Side-chain changes in a minibinder against a single-stranded DNA-binding protein

The target was the single-stranded DNA-binding protein from Planococcaceae.

Target sequence: MNQVGIVGRLTKDPVTRVMNEGRVHTSFIVAISRNYKNQKGDVETDFVLCSTWGRPAHNVSKYCRKGSLVAVTGRLQSRHYDKDDGTRIYVTEVQGDQIRFLDKKKAAEEETARKQQEPQSEEDFDFQPPGTEQVNV

Starting binder sequence: GSLSPELEKKEEEIHEKLTEQMMKKMVKLIEENGGKADEKLFDKMGEGLEKYGDAMAKAMDEAAANQ

All structures and binding outcomes here were estimated by computation, and none has been measured.

Round 1 tried M45Y, and predicted binding went down sharply from the starting design. M45, in the binder's second helix, had rested against target I29 and F47, while the tyrosine variant could not be placed reliably. That hydrophobic patch probably suited a flexible chain better than a rigid ring.

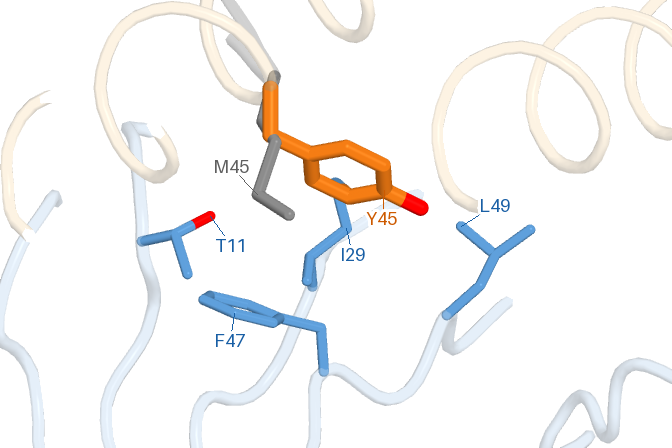
M45Y beside target T11, I29, F47 and L49, with the old side chain gray, the new one orange and target residues blue. Here and below, any dashes link polar atoms that lie close in one sampled model; the text goes by what most predictions agree on, which may be fewer bonds.

Once L29Y was introduced into the starting design in round 2, the modelled interaction weakened greatly. This first-helix leucine had only grazed target F125, and tyrosine found no lasting partner, although binder M26 gained contact with target F47. These small shifts did not explain so large a loss.

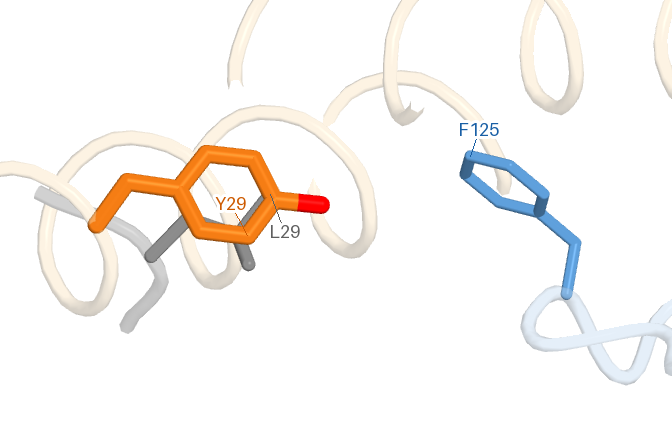
L29Y near target F125.

Round 3 examined Y52F, and the result was a predicted loss relative to the starting design. Either ring lay against target S27 and F127 from the second helix. The hydroxyl therefore seemed to matter, though no hydrogen bond to the target accounted for it.

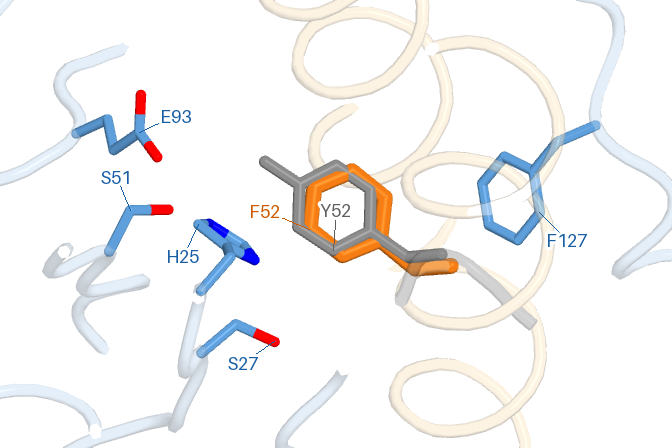
Y52F among target H25, S27, S51, E93 and F127.

In round 4, M56N appeared to impair predicted binding severely. The second-helix methionine had leaned on target H25. Asparagine held no steady contact, and binder M22 also lost target L49. The short, polar amide was probably unable to cover the histidine ring as methionine had.

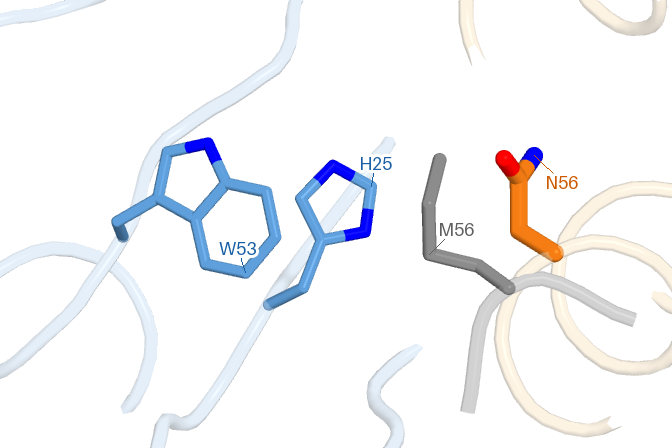
M56N near target H25 and W53.

The E8Q variant in round 5 was predicted to bind better and became the best design so far. Neither residue at this first-helix position made steady contact with the target, though binder M26 picked up target F47. Removing a negative charge may have helped indirectly, but the contacts gave no clear reason.

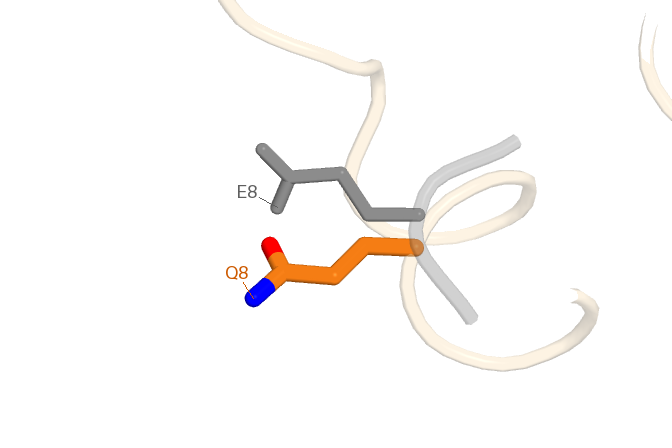
E8Q, with no target residue close enough to draw.

Round 6 added F42T and E62A to the E8Q design, and predicted binding went down. Both sat in the second helix. Binder F42 had touched target T11, K12 and F47, whereas threonine reached only T11, and position 62 had no steady partner either way. Binder A37 and D43 gained packing against target F47 and K12, respectively, while binder M23 lost target T92. Losing the ring was the likelier cause, but neither change was tested alone.

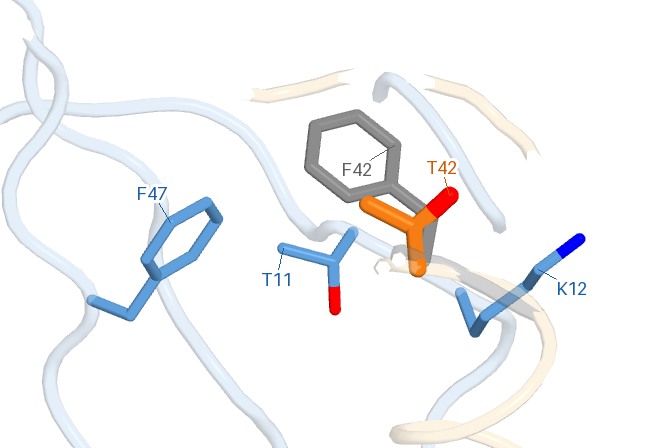
F42T with target T11, K12 and F47, the old binder overlaid on the new pose.

With F42R in round 7, the modelled interaction became far weaker than in the E8Q design. The phenylalanine's contacts with target T11, K12 and F47 gave way to an uncertain binding arrangement. Arginine may have been a poor fit because it replaced a hydrophobic ring with a positive charge beside target K12.

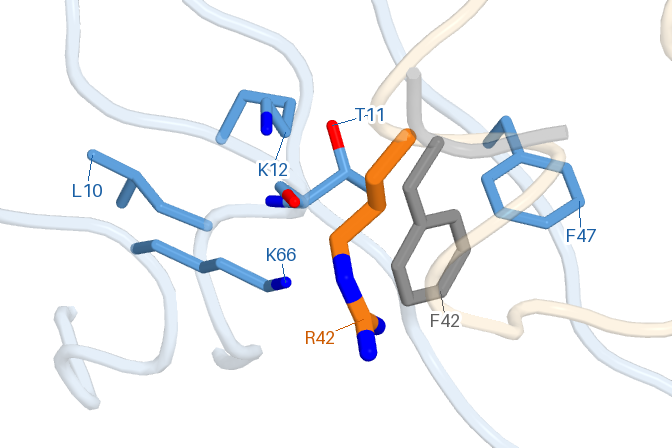
F42R overlaid on the earlier pose, with target L10, T11, K12, F47 and K66.

Round 8 tested K24Y and gave a large predicted loss against the best design so far. Both lysine and tyrosine met target Y81 from the first helix, so the contacts did not explain the drop. An aromatic partner was no guarantee that a second ring would help.

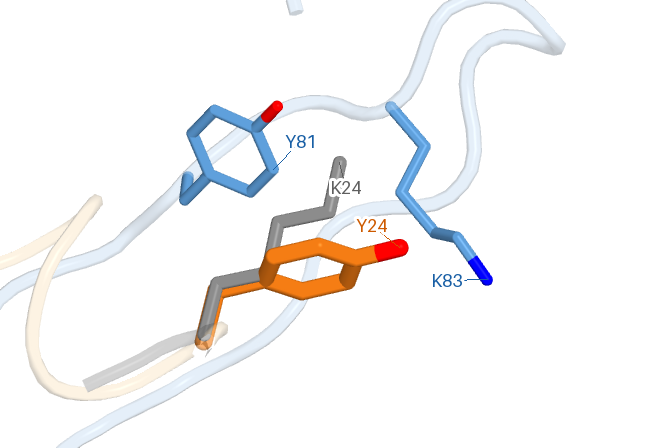
K24Y with target Y81 and K83, the old binder overlaid on the new pose.

In round 9, E31R and A64G together appeared to harm predicted binding badly. Binder E31, in the first helix, had brushed target K83, while A64, in the second, had no steady partner. The variant had no dependable placement. Arginine might have repelled the lysine, and glycine might have loosened its helix, but their effects could not be separated.

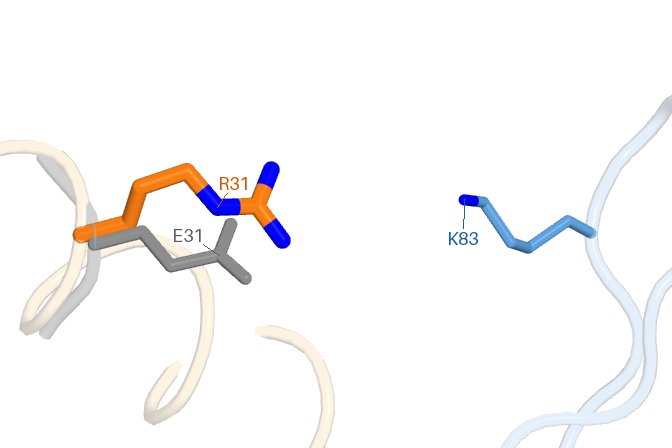
E31R near target K83.

The T19I variant in round 10 was predicted to bind far worse. This first-helix threonine had contacted target R79 and E93. Isoleucine kept only E93, and binder H15 lost its hydrogen bond to that glutamate. New salt bridges from binder E16 and E31 to target R79 and K83, respectively, did not compensate, nor did binder A37 reaching target F47. A larger, nonpolar side chain may have disturbed this charged patch.

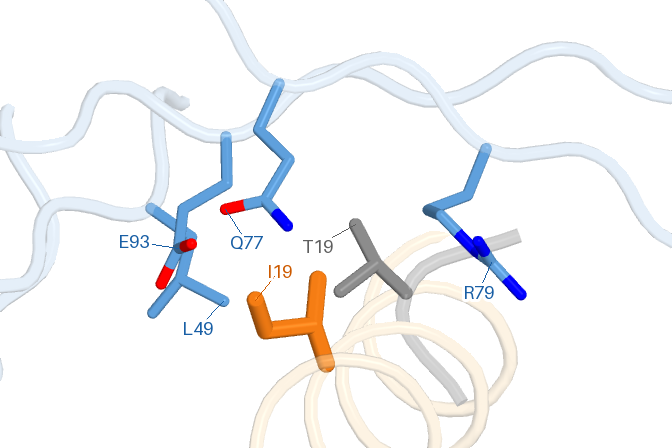
T19I among target L49, Q77, R79 and E93.

Round 11 tried L49N, and computed binding fell steeply. The binder's L49, midway along the second helix, had nestled against target V15, S27, F28 and I29. With asparagine, no trustworthy arrangement emerged. Burying an amide against these strands probably cost hydration while giving up hydrophobic packing.

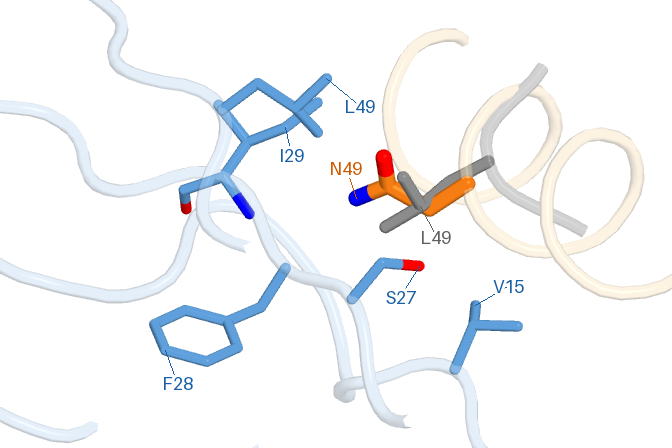
Binder L49N overlaid on the earlier pose, with target V15, S27, F28, I29 and L49.

Once M22A was introduced in round 12, the predicted interaction weakened. The first-helix methionine had reached target L49, but alanine made no lasting contact, and binder M26 lost target F47. Trimming the chain to a methyl group likely left a gap in the hydrophobic interface.

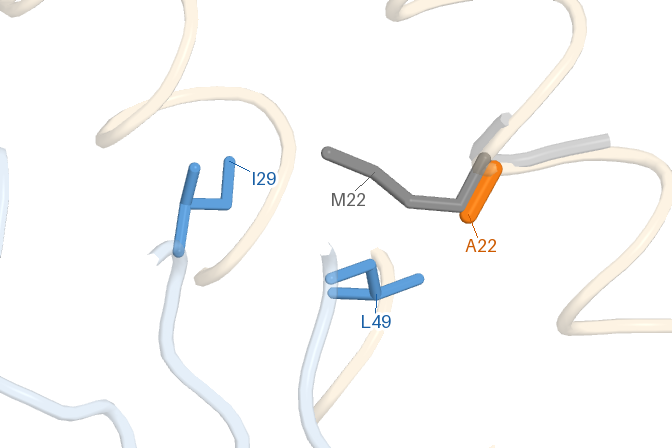
M22A near target I29 and L49.

Round 13 examined Y52G, and the result was a large predicted loss relative to the E8Q design. There the tyrosine had rested on target S27, whereas the glycine variant could not be positioned with confidence. Glycine removed the ring as well as the hydroxyl and tends to destabilize helices, which may be why it cost more than phenylalanine had.

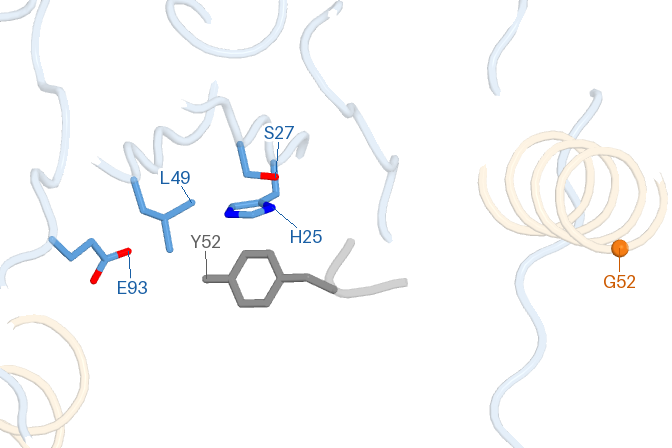
Y52G overlaid on the earlier pose, with target H25, S27, L49 and E93.

In round 14, E31F appeared to impair modelled binding greatly. The glutamate's glancing contact with target K83 disappeared, and binder M23 lost target T92 and E93. Both replacements tried at position 31 removed a negative charge near that lysine, so the attraction may have mattered more than the slight contact suggested.

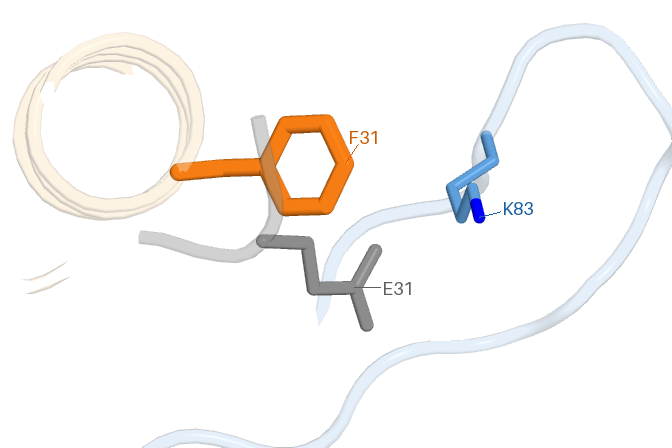
E31F near target K83.

The G53M variant in round 15 was predicted to bind better, and the change joined E8Q in the best design so far. Glycine in the second helix had only skimmed target V15 and R17. Methionine settled against both and also reached target H25, T26 and S27, apparently filling vacant space over the strands. It may have steadied the helix too. Elsewhere, binder L3 met target R23 and binder L29 met target E123, while binder Y52 lost target S27 and binder E32 approached the like charge of target E123.

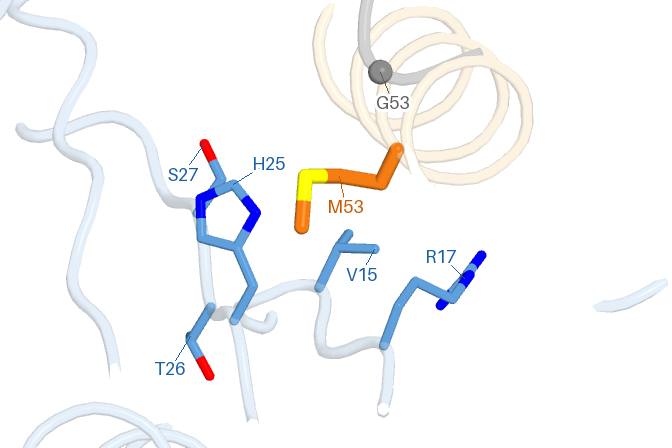
G53M among target V15, R17, H25, T26 and S27.

Round 16 combined H15Y and F42Y, and predicted binding went up, so both were carried forward. In the first helix, H15 had hydrogen-bonded to target E93. Tyrosine kept that bond, added others to target S51 and Q95, and lay against target H25 and W53. Binder Y42 retained the phenylalanine's contacts with target T11, K12 and F47. Binder E11 gained a hydrogen bond to target N20, binder E20 and M56 reached target Y81 and M19, respectively, and binder L3 lost target R23. The longer reach of a hydroxyl-tipped ring at position 15 was the more visible explanation, but neither change was isolated.

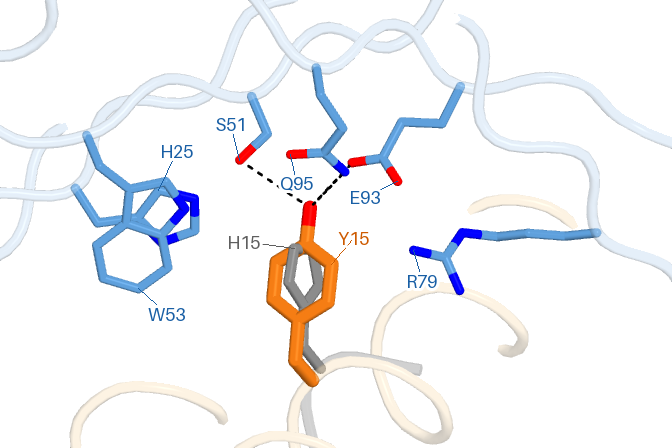
H15Y among target H25, S51, W53, R79, E93 and Q95.

When E16W was added to that design in round 17, the modelled interaction weakened drastically. The first-helix glutamate had formed a salt bridge with target R79. Tryptophan still touched the arginine, but a neutral ring apparently could not replace the charge pairing.

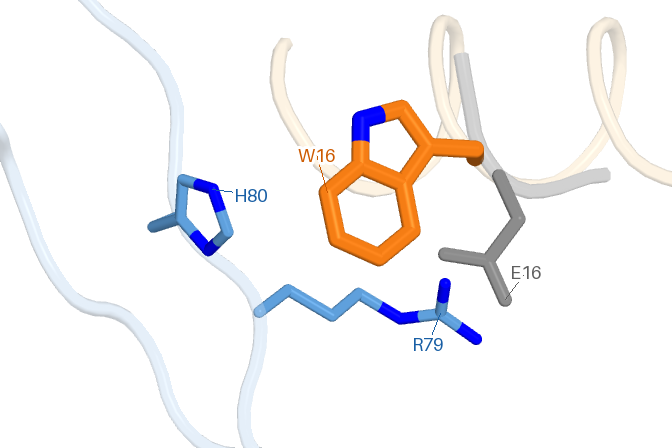
E16W near target R79 and H80.

Round 18 tested M45F and gave a large predicted loss against the best design so far. Methionine had again been lying against target I29 and F47, and the variant could not be docked reliably. Since phenylalanine fared like tyrosine, the ring's shape was a likelier problem than the hydroxyl.

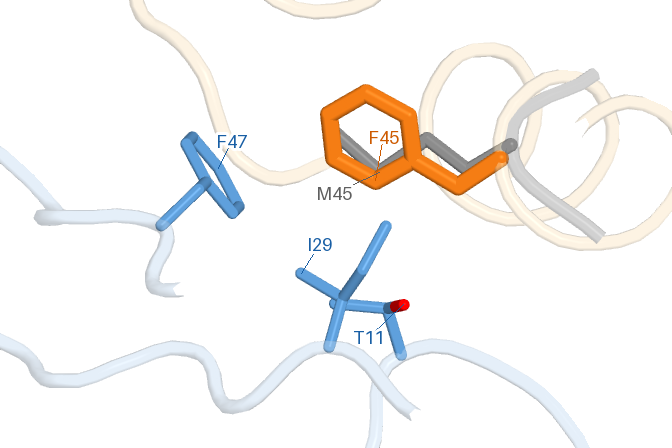
M45F beside target T11, I29 and F47.

In round 19, E12R appeared to leave predicted binding about the same, and it was not kept. Neither side chain at this first-helix position had a steady target partner, which probably made the charge reversal tolerable.

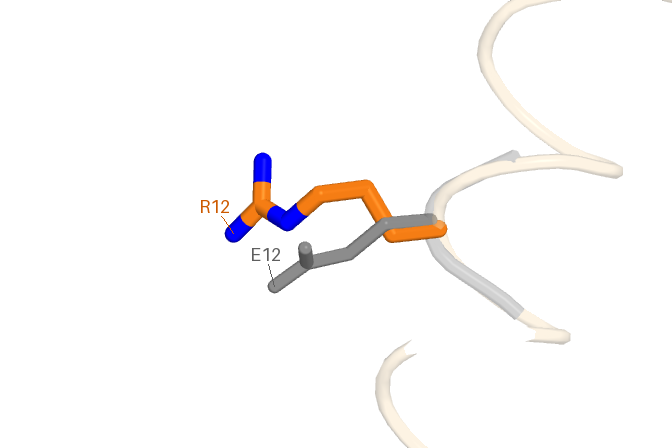
E12R, with no target residue near enough to show.

The best design overall carried E8Q, H15Y, F42Y and G53M. It was predicted to bind far better than the start, with a confidently modelled interface.

Final binder sequence: GSLSPELQKKEEEIYEKLTEQMMKKMVKLIEENGGKADEKLYDKMGEGLEKYMDAMAKAMDEAAANQ

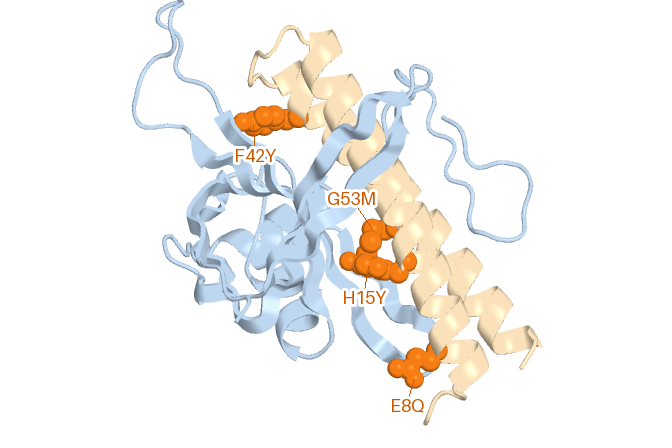
The whole final complex, with the target pale blue, the binder pale orange and side chains that differ from the start as orange spheres.

Against this target, the predictions favored nonaromatic hydrophobic side chains over the strands: binder M45 against target I29 and F47, binder L49 against target V15, S27 and F28, and binder M53 spanning target V15, R17 and H25 to S27. They also preferred methionine to the shorter replacements tried at binder positions 22 and 56. Rings suited particular sites, with binder Y52 beside target F127, phenylalanine or tyrosine at 42 beside target T11, K12 and F47, and binder Y15, tested only alongside Y42, bonding to target S51, E93 and Q95.

Around that core, the predictions favored polar binder residues: E16 and T19 by target R79, K24 by target Y81, E31 near target K83, and glutamine at position 8 despite its lack of direct contact. They argued against rings at binder positions 16, 24, 29, 31 and 45, isoleucine at 19, arginine at 42, asparagine at 49 or 56, and paring down the tyrosine at 52.